# Shaping a minibinder for ferrous iron transport protein A

The target is ferrous iron transport protein A from Gammaproteobacteria.

Target sequence: MPAAVSLNQLPKGAWAVVRRLAGGSELASRLAGLGLVVGARLVVLQNAGHGPMLVNVRDTRIALGRGEATKVLVEEAAP

Starting binder sequence: QLTADEIIDEMFDRLIDKNSSPEEDEIYEKFAKKQMEYEEALEEKKKTSSSSSSEINKELDKKLKEYKNIFEQLLEKLKKL

Predicted complex (target, then binder):
């Protein structure tokens, strides 16, 4: 079974694939509107370990607060 | 004067290029929440422009302007730090 980790654990430069959205349906719907759906491929643009994360999904930059980032479960992937 | 998108791009650029302080993190967390709400409002406006209700469009335009004001305030707070 592939291990899924919280997105907030991935460092700047990491590539990942979204495996699960662990928030409520409202959060999942909002993230889906931004392209953060199961199977989506992203790269971490910034993760200082504090403050929001910045990711790129396709051509869209998205800022995620720490709480939201915790609820995005991903599998680390190759570039 | 900057558009909302230009302010958002400036905020993203600052977030990428700087190691933020706790005070800046509070501002960036508000930015992240409001940016998500702003994108949701933009999607709503796209849907209503096809249905052409002028009252709904006026309310959405007012909401989008309020988000721009919030982004301006957040950027100004960052500049003062």
């Amino acid at each position: 079974m592939p291990a899924a980790v919280s997105l907030n654990q991935l460092p700047k430069g990491a590539w990942a694939v979204v495996r699960r959205l662990a928030g409520g349906s409202e959060l999942a719907s909002r993230l889906a509107g931004l392209g953060l759906v199961v199977g989506a491929r992203l790269v971490v643009l910034q993760n200082a370990g504090h403050g929001p994360m910045l990711v790129n999904v396709r051509d869209t930059r998205i800022a995620l607060g720490r709480g939201e980032a915790t609820k995005v479960l991903v599998e680390e992937a190759a570039p | 004067q900057l558009t909302a998108d230009e302010i958002i791009d400036e905020m993203f650029d600052r977030l990428i290029d700087k190691n933020s302080s706790p005070e800046e993190d509070e501002i960036y967390e508000k930015f992240a929440k409001k940016q998500m709400e702003y994108e949701e409002a933009l999607e709503e406006k796209k849907k209503t422009s096809s249905s052409s209700s002028s009252e709904i469009n006026k309310e959405l335009d007012k909401k989008l302007k309020e988000y721009k004001n919030i982004f301006e305030q957040l950027l100004e707070k960052l500049k003062k730090l």

Every structure and binding outcome described here is computed, and none is measured.

## Helix 1 beside target Q46 and L54

In round 1, the binder mutation I16H appears beneficial to predicted binding. Like the isoleucine before it, H16 in helix 1 rests against target L54 and hydrogen-bonds to Q46 through a backbone contact. Binder L15, next door, trades its own bond to Q46 for contact with L54. Histidine's flat, partly polar ring may suit a spot between a leucine and a glutamine, though the contacts do not clearly explain the gain. This design becomes the baseline.

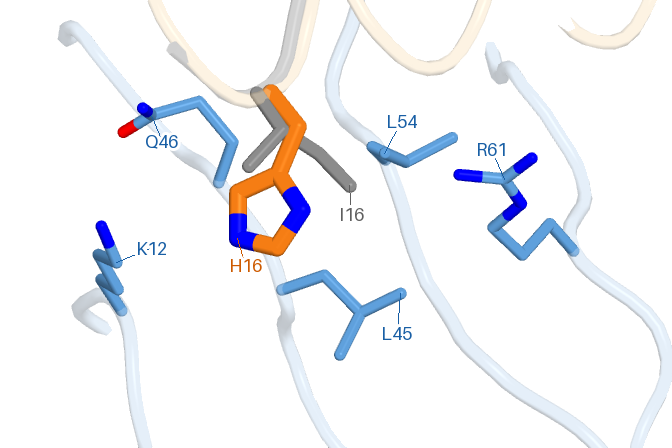
Binder I16H near target L45, Q46 and L54, with the old side chain gray, the new one orange and target residues blue. In every panel, a dashed line is a polar contact in that particular model; only those that persist from model to model count as bonds in the text.

When round 2 introduces L15T and E40R into the baseline, predicted binding is greatly weakened. L15 lies against target L54 in the baseline, and E40 in helix 2 forms a salt bridge with target R30. The variant cannot be placed reliably on the target. Threonine offers less nonpolar surface and arginine would face a like charge, so either could be responsible. Both are dropped.

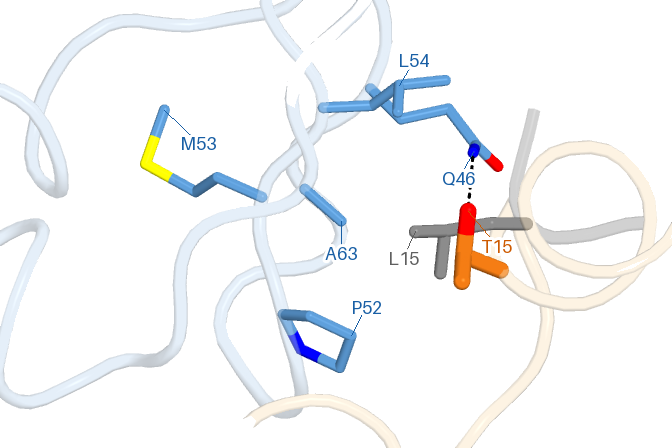
Binder L15T with target Q46, P52 and L54.

For round 3, S20V with M36F, the computational call is much worse. The binder's loop residue S20 only grazes target H50, while M36 in helix 2 nestles among target R30, L31 and L34. No dependable complex emerges for the variant. A rigid phenyl ring may not fit where flexible methionine does, but the loop mutation could also matter. The baseline stands.

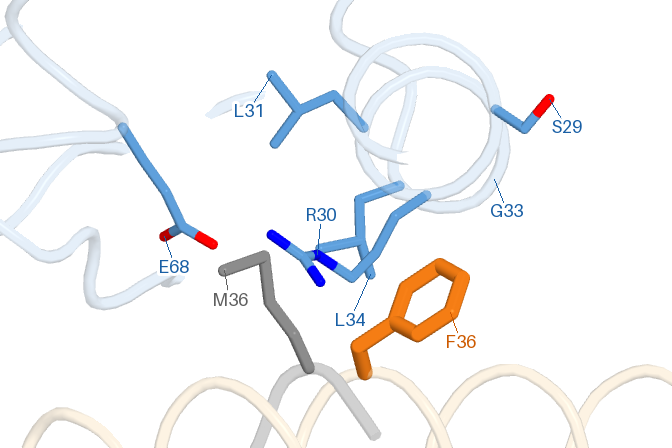
Binder M36F with target R30, L31 and L34.

In round 4, D13E and L15V are expected to lower affinity sharply. Binder D13 forms a salt bridge with target R61, but the longer E13 finds no lasting partner despite its identical charge. V15 touches target P52 in place of L54. The binder shifts, gaining hydrogen bonds from K18 and Q35 while losing its grip on target I62 and the H16 bond to Q46. Side-chain length may matter at either position, and neither mutation is kept.

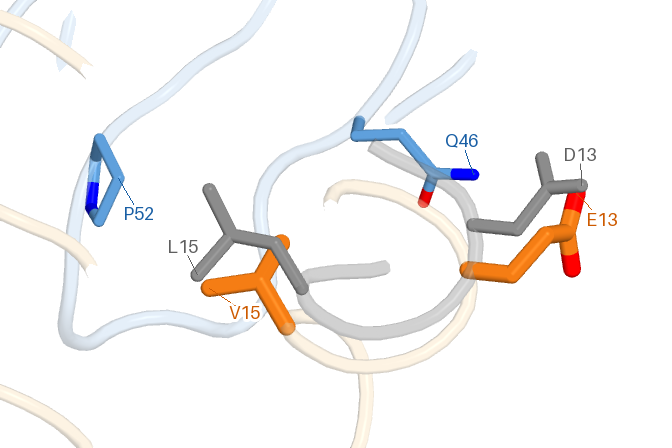
Binder L15V and D13E with target Q46 and P52, the old binder laid onto the new pose.

## Around target R61 and P52

Round 5 pairs F12V with E29N, which appears detrimental to predicted binding. F12 in helix 1 spreads across the target's strand residues L54, R61, I62 and A63, whereas valine reaches only L54 and R61. E29 in helix 2 touches target P52 and G65 and hydrogen-bonds to the R66 backbone, while the shorter N29 merely brushes G51 and P52. The salt bridge from binder D9 to R61 also goes. Both mutations plausibly cost reach, and both are discarded.

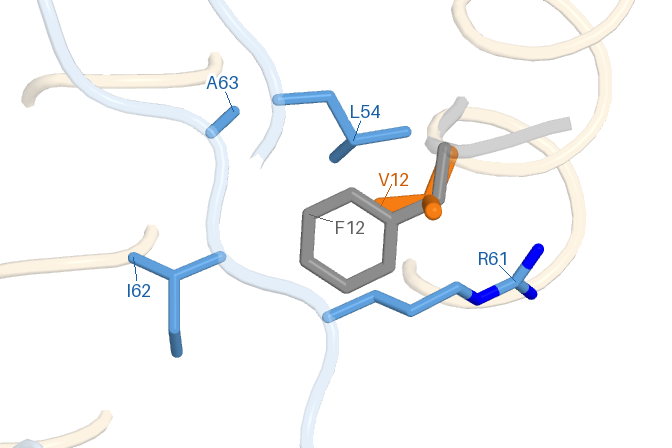
Binder F12V with target L54, R61, I62 and A63.

When D9T and L15H enter the baseline in round 6, modelled binding is severely weakened. Threonine cannot reproduce the salt bridge from D9 in helix 1 to target R61, and histidine brings a polar ring to the place where L15 meets target L54. The variant's position on the target is too uncertain for new contacts to be read. The baseline is unchanged.

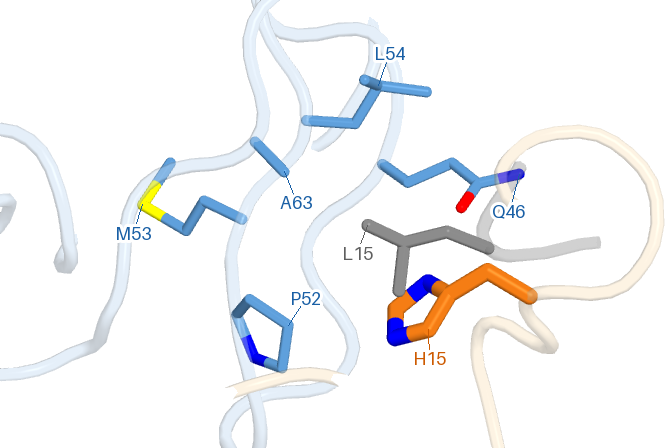
Binder L15H with target Q46, P52 and L54.

The predicted verdict on round 7, F12L with F31Y, is much worse. L12 retains only target L54 from the patch that phenylalanine covers, while Y31 in helix 2 touches target A63 just as F31 does. Helix 1 rearranges its contacts: I8 and M11 meet the target, but the D13 salt bridge and the H16 bond to Q46 disappear. This suggests that being hydrophobic is not enough at position 12, although F31Y may contribute. Neither is retained.

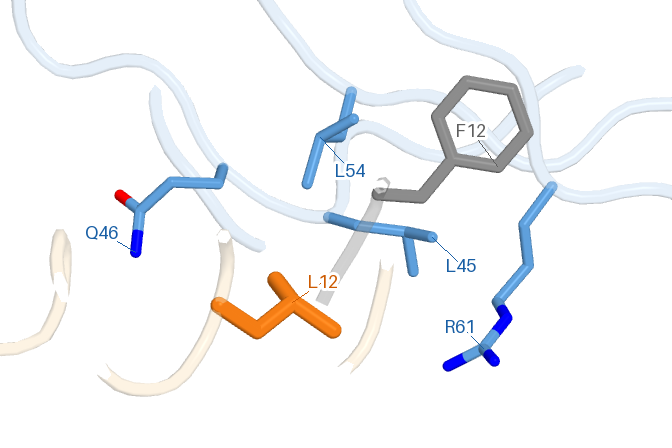
Binder F12L with target L54 and R61, the old binder laid onto the new pose.

Round 8's D9I and Y28N are expected to reduce affinity greatly. Isoleucine removes the charge that pairs with target R61, and asparagine removes the helix 2 aromatic ring lying against target P52. Such rings often sit favorably on proline. The variant has no trustworthy binding arrangement, so the two losses cannot be weighed separately. Both mutations are set aside.

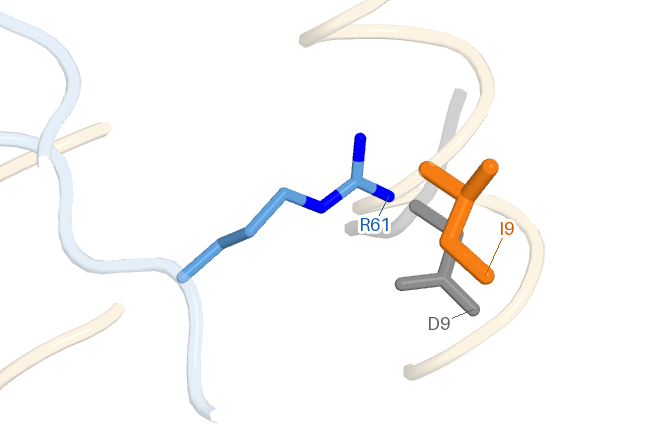
Binder D9I with target R61, the variant laid onto the earlier design's pose.

## Helix 2, from target L34 to the H50 loop

In round 9, D9N with M36L appears beneficial to modelled binding. N9 replaces the salt bridge to target R61 with a hydrogen bond, keeping a polar partner there while binder D13 supplies the charge. L36 touches only L31 of the target's R30, L31 and L34, and binder E40 now rests against R30. Leucine favors helices and has less flexibility to lose than methionine, which might help, but neither mutation can be credited alone. Both join the baseline.

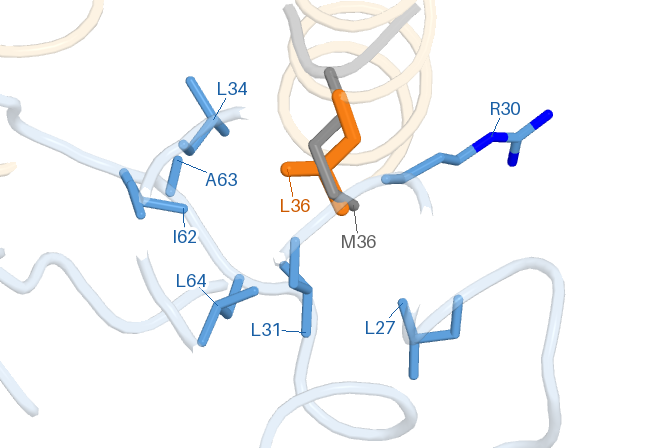
Binder M36L with target R30, L31 and L34.

When round 10 adds F12H and D25N, predicted binding is weakened. H12 keeps target L54 and R61 but loses I62 and A63, so a smaller, more polar ring seems an incomplete substitute. In helix 2, N25 preserves the hydrogen bond that D25 makes to target H50 and the contact with G51, but no longer lies snugly against H50. Either loss could matter, and the pair is dropped.

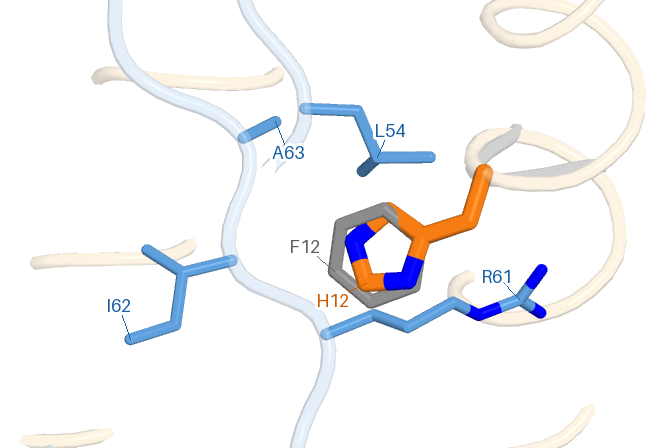
Binder F12H with target L54, R61, I62 and A63.

For round 11, E39A with L74A, the computational call is better. A39 in helix 2 keeps the contact that glutamate makes with target L34, and removing a charge beside this nonpolar residue may be favorable. Position 74, in helix 3, has no consistent contact with the target before or after, so any effect is probably indirect. Binder Q35 takes over from F31 at target A63, touching it and hydrogen-bonding to its backbone. The two mutations are untested separately and enter the baseline together.

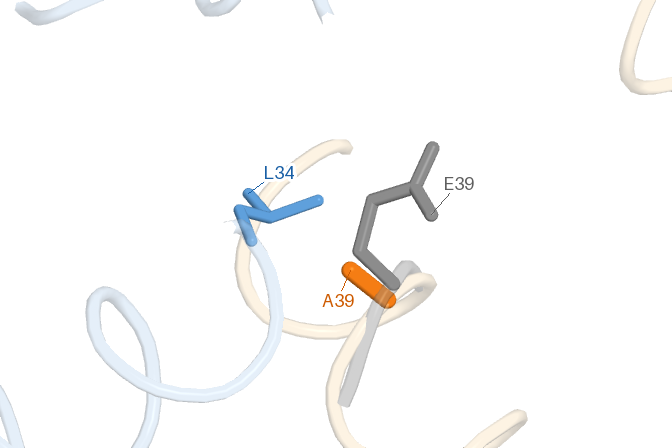
Binder E39A with target L34.

In round 12, Y28A is expected to lower affinity substantially. Alanine still touches target P52, yet binder F12 loses target I62 and H16 loses its bond to Q46. Binder E29 is no longer close to the like charge of target E68, but that evidently does not compensate. Since this is a lone mutation, the result suggests that the tyrosine's bulk helps seat the whole binder, including helix 1. Y28 stays.

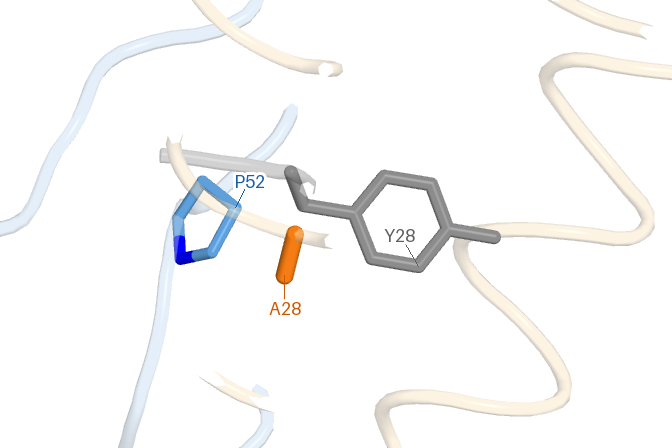
Binder Y28A with target P52.

## Helix 1 across the target's strands

Round 13 combines F12V and S20M, which appears detrimental to predicted binding. Valine again falls short of target I62 and A63. In the binder's loop, M20 settles against target G51, where serine only skims H50. Binder H16 gains a hydrogen bond to R61 and P22 meets H50, while Q35 loses its close fit against A63. The added contacts seem unable to offset the losses, and the baseline holds.

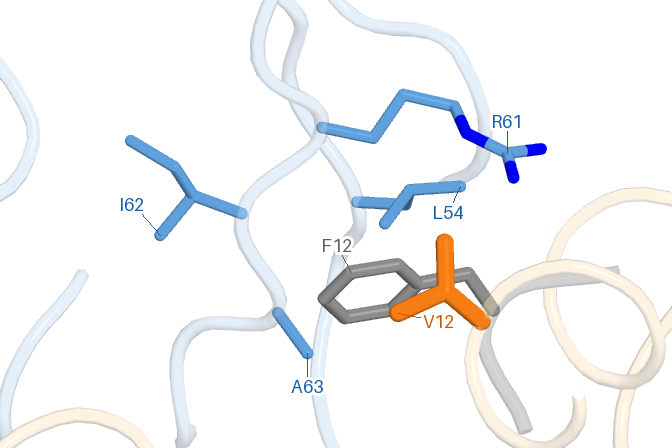
Binder F12V with target L54, R61, I62 and A63.

When F12V and K18Q are introduced in round 14, computed binding is weakened. The binder's loop position 18 stays largely clear of the target with either residue, and V12 again reaches only L54 and R61. Binder F31 regains A63 and E37 pairs with R30, but N9 loses its bond to R61 and Q35 loosens against A63. F12V has now fared worse with three different partners, which points to valine as the likely common cause. Neither mutation is adopted.

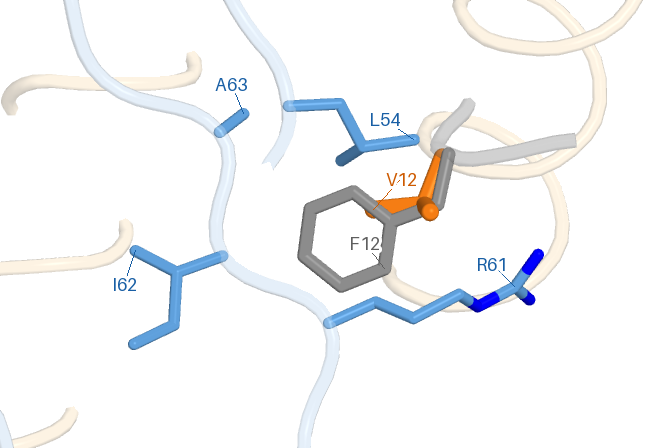
Binder F12V with target L54, R61, I62 and A63.

The predicted verdict on round 15, I8S with H16K, is much worse. In the current baseline, H16 lies against target L45 as well as L54. K16 keeps the backbone bond to Q46 but leaves both leucines, as might be expected of a flexible, charged side chain. Position 8 in helix 1 has no regular target partner in either design, though serine could destabilize the helix. Both are discarded.

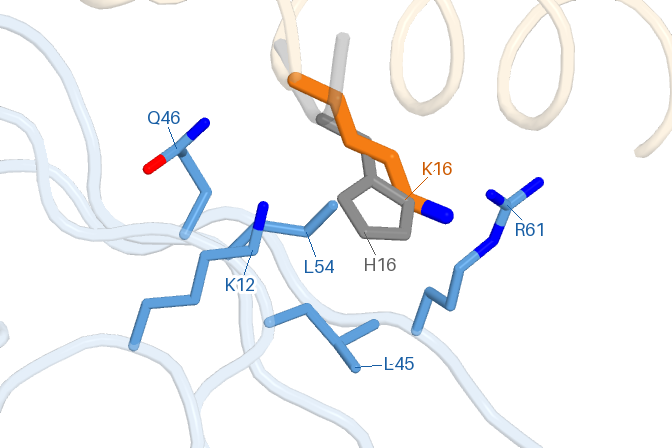
Binder H16K with target L45, Q46 and L54.

Round 16's Q1D and N9D are expected to lower affinity considerably. D9 restores the original salt bridge to target R61 in place of a hydrogen bond, while binder H16 loses target L45. The binder's first residue makes no persistent contact either way. These changes do not explain so large a drop, but they show that an added salt bridge need not improve a design. The baseline keeps Q1 and N9.

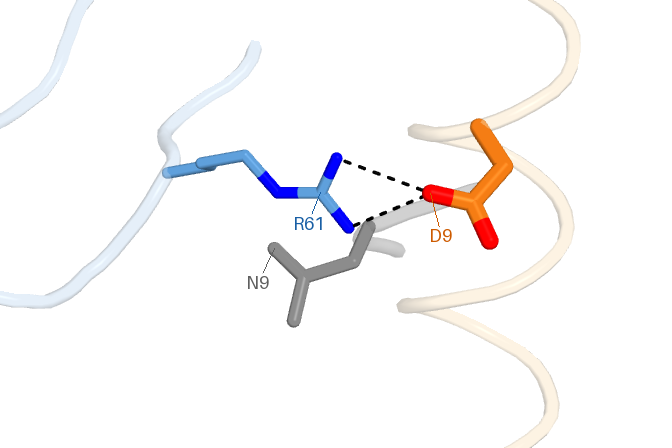
Binder N9D with target R61, the old binder laid onto the new pose.

In round 17, F12Y appears strongly detrimental to predicted binding. The ring keeps target L54 but leaves R61, I62 and A63 for L45 and Q46, with a backbone hydrogen bond to the latter. Binder H16 loses both of those partners, and D13 loses its salt bridge. New contacts from I8 and M11 suggest that helix 1 has slid, perhaps because the original site cannot accommodate the added hydroxyl. F12 stays.

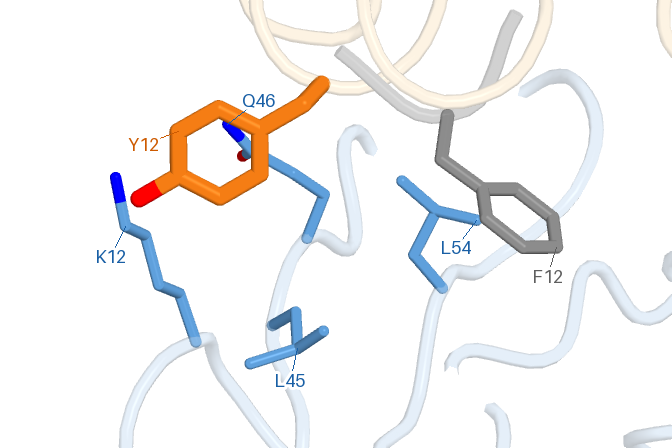
Binder F12Y with target L45, Q46 and L54, the old binder laid onto the new pose.

## The whole interface

The best design is the baseline from round 11, carrying D9N, I16H, M36L, E39A and L74A. It is predicted to bind far better than the starting design, and its interface is modelled with confidence.

Final binder sequence: QLTADEIINEMFDRLHDKNSSPEEDEIYEKFAKKQLEYAEALEEKKKTSSSSSSEINKELDKKLKEYKNIFEQALEKLKKL

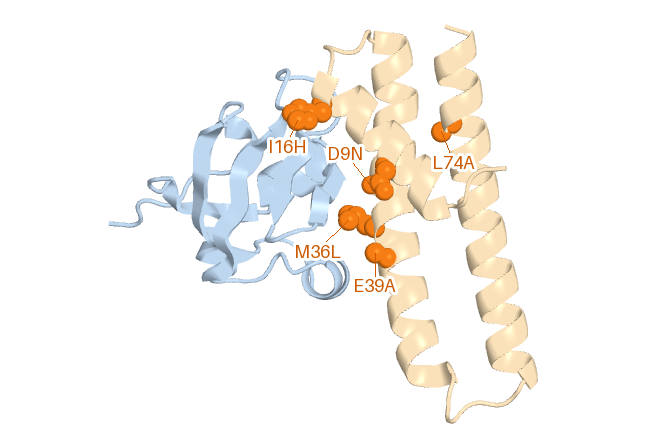
The final complex, with the target pale blue, the binder pale orange and the side chains that differ from the start as orange spheres.

On helix 1, the predictions favor phenylalanine at position 12 to span target L54, R61, I62 and A63, and histidine at 16 beside L45, Q46 and L54. For target R61, they favor aspartate at 13 and a neutral hydrogen-bonding asparagine at 9, although these were only varied alongside other mutations.

On helix 2, they favor a large tyrosine at 28 against target P52. The best design flanks it with D25 bonding to H50 and E29 to the R66 backbone, then places A32 and Q35 at A63. Nonpolar L36 and A39 face target L31 and L34, and acidic E40 pairs with R30.

The clearest mutations to avoid are F12Y and Y28A, each predicted to be very costly on its own. Paired mutations also argue, less directly, against smaller residues at 12, replacing L15, lysine at 16, threonine or isoleucine at 9, phenylalanine at 36 and a positive charge at 40.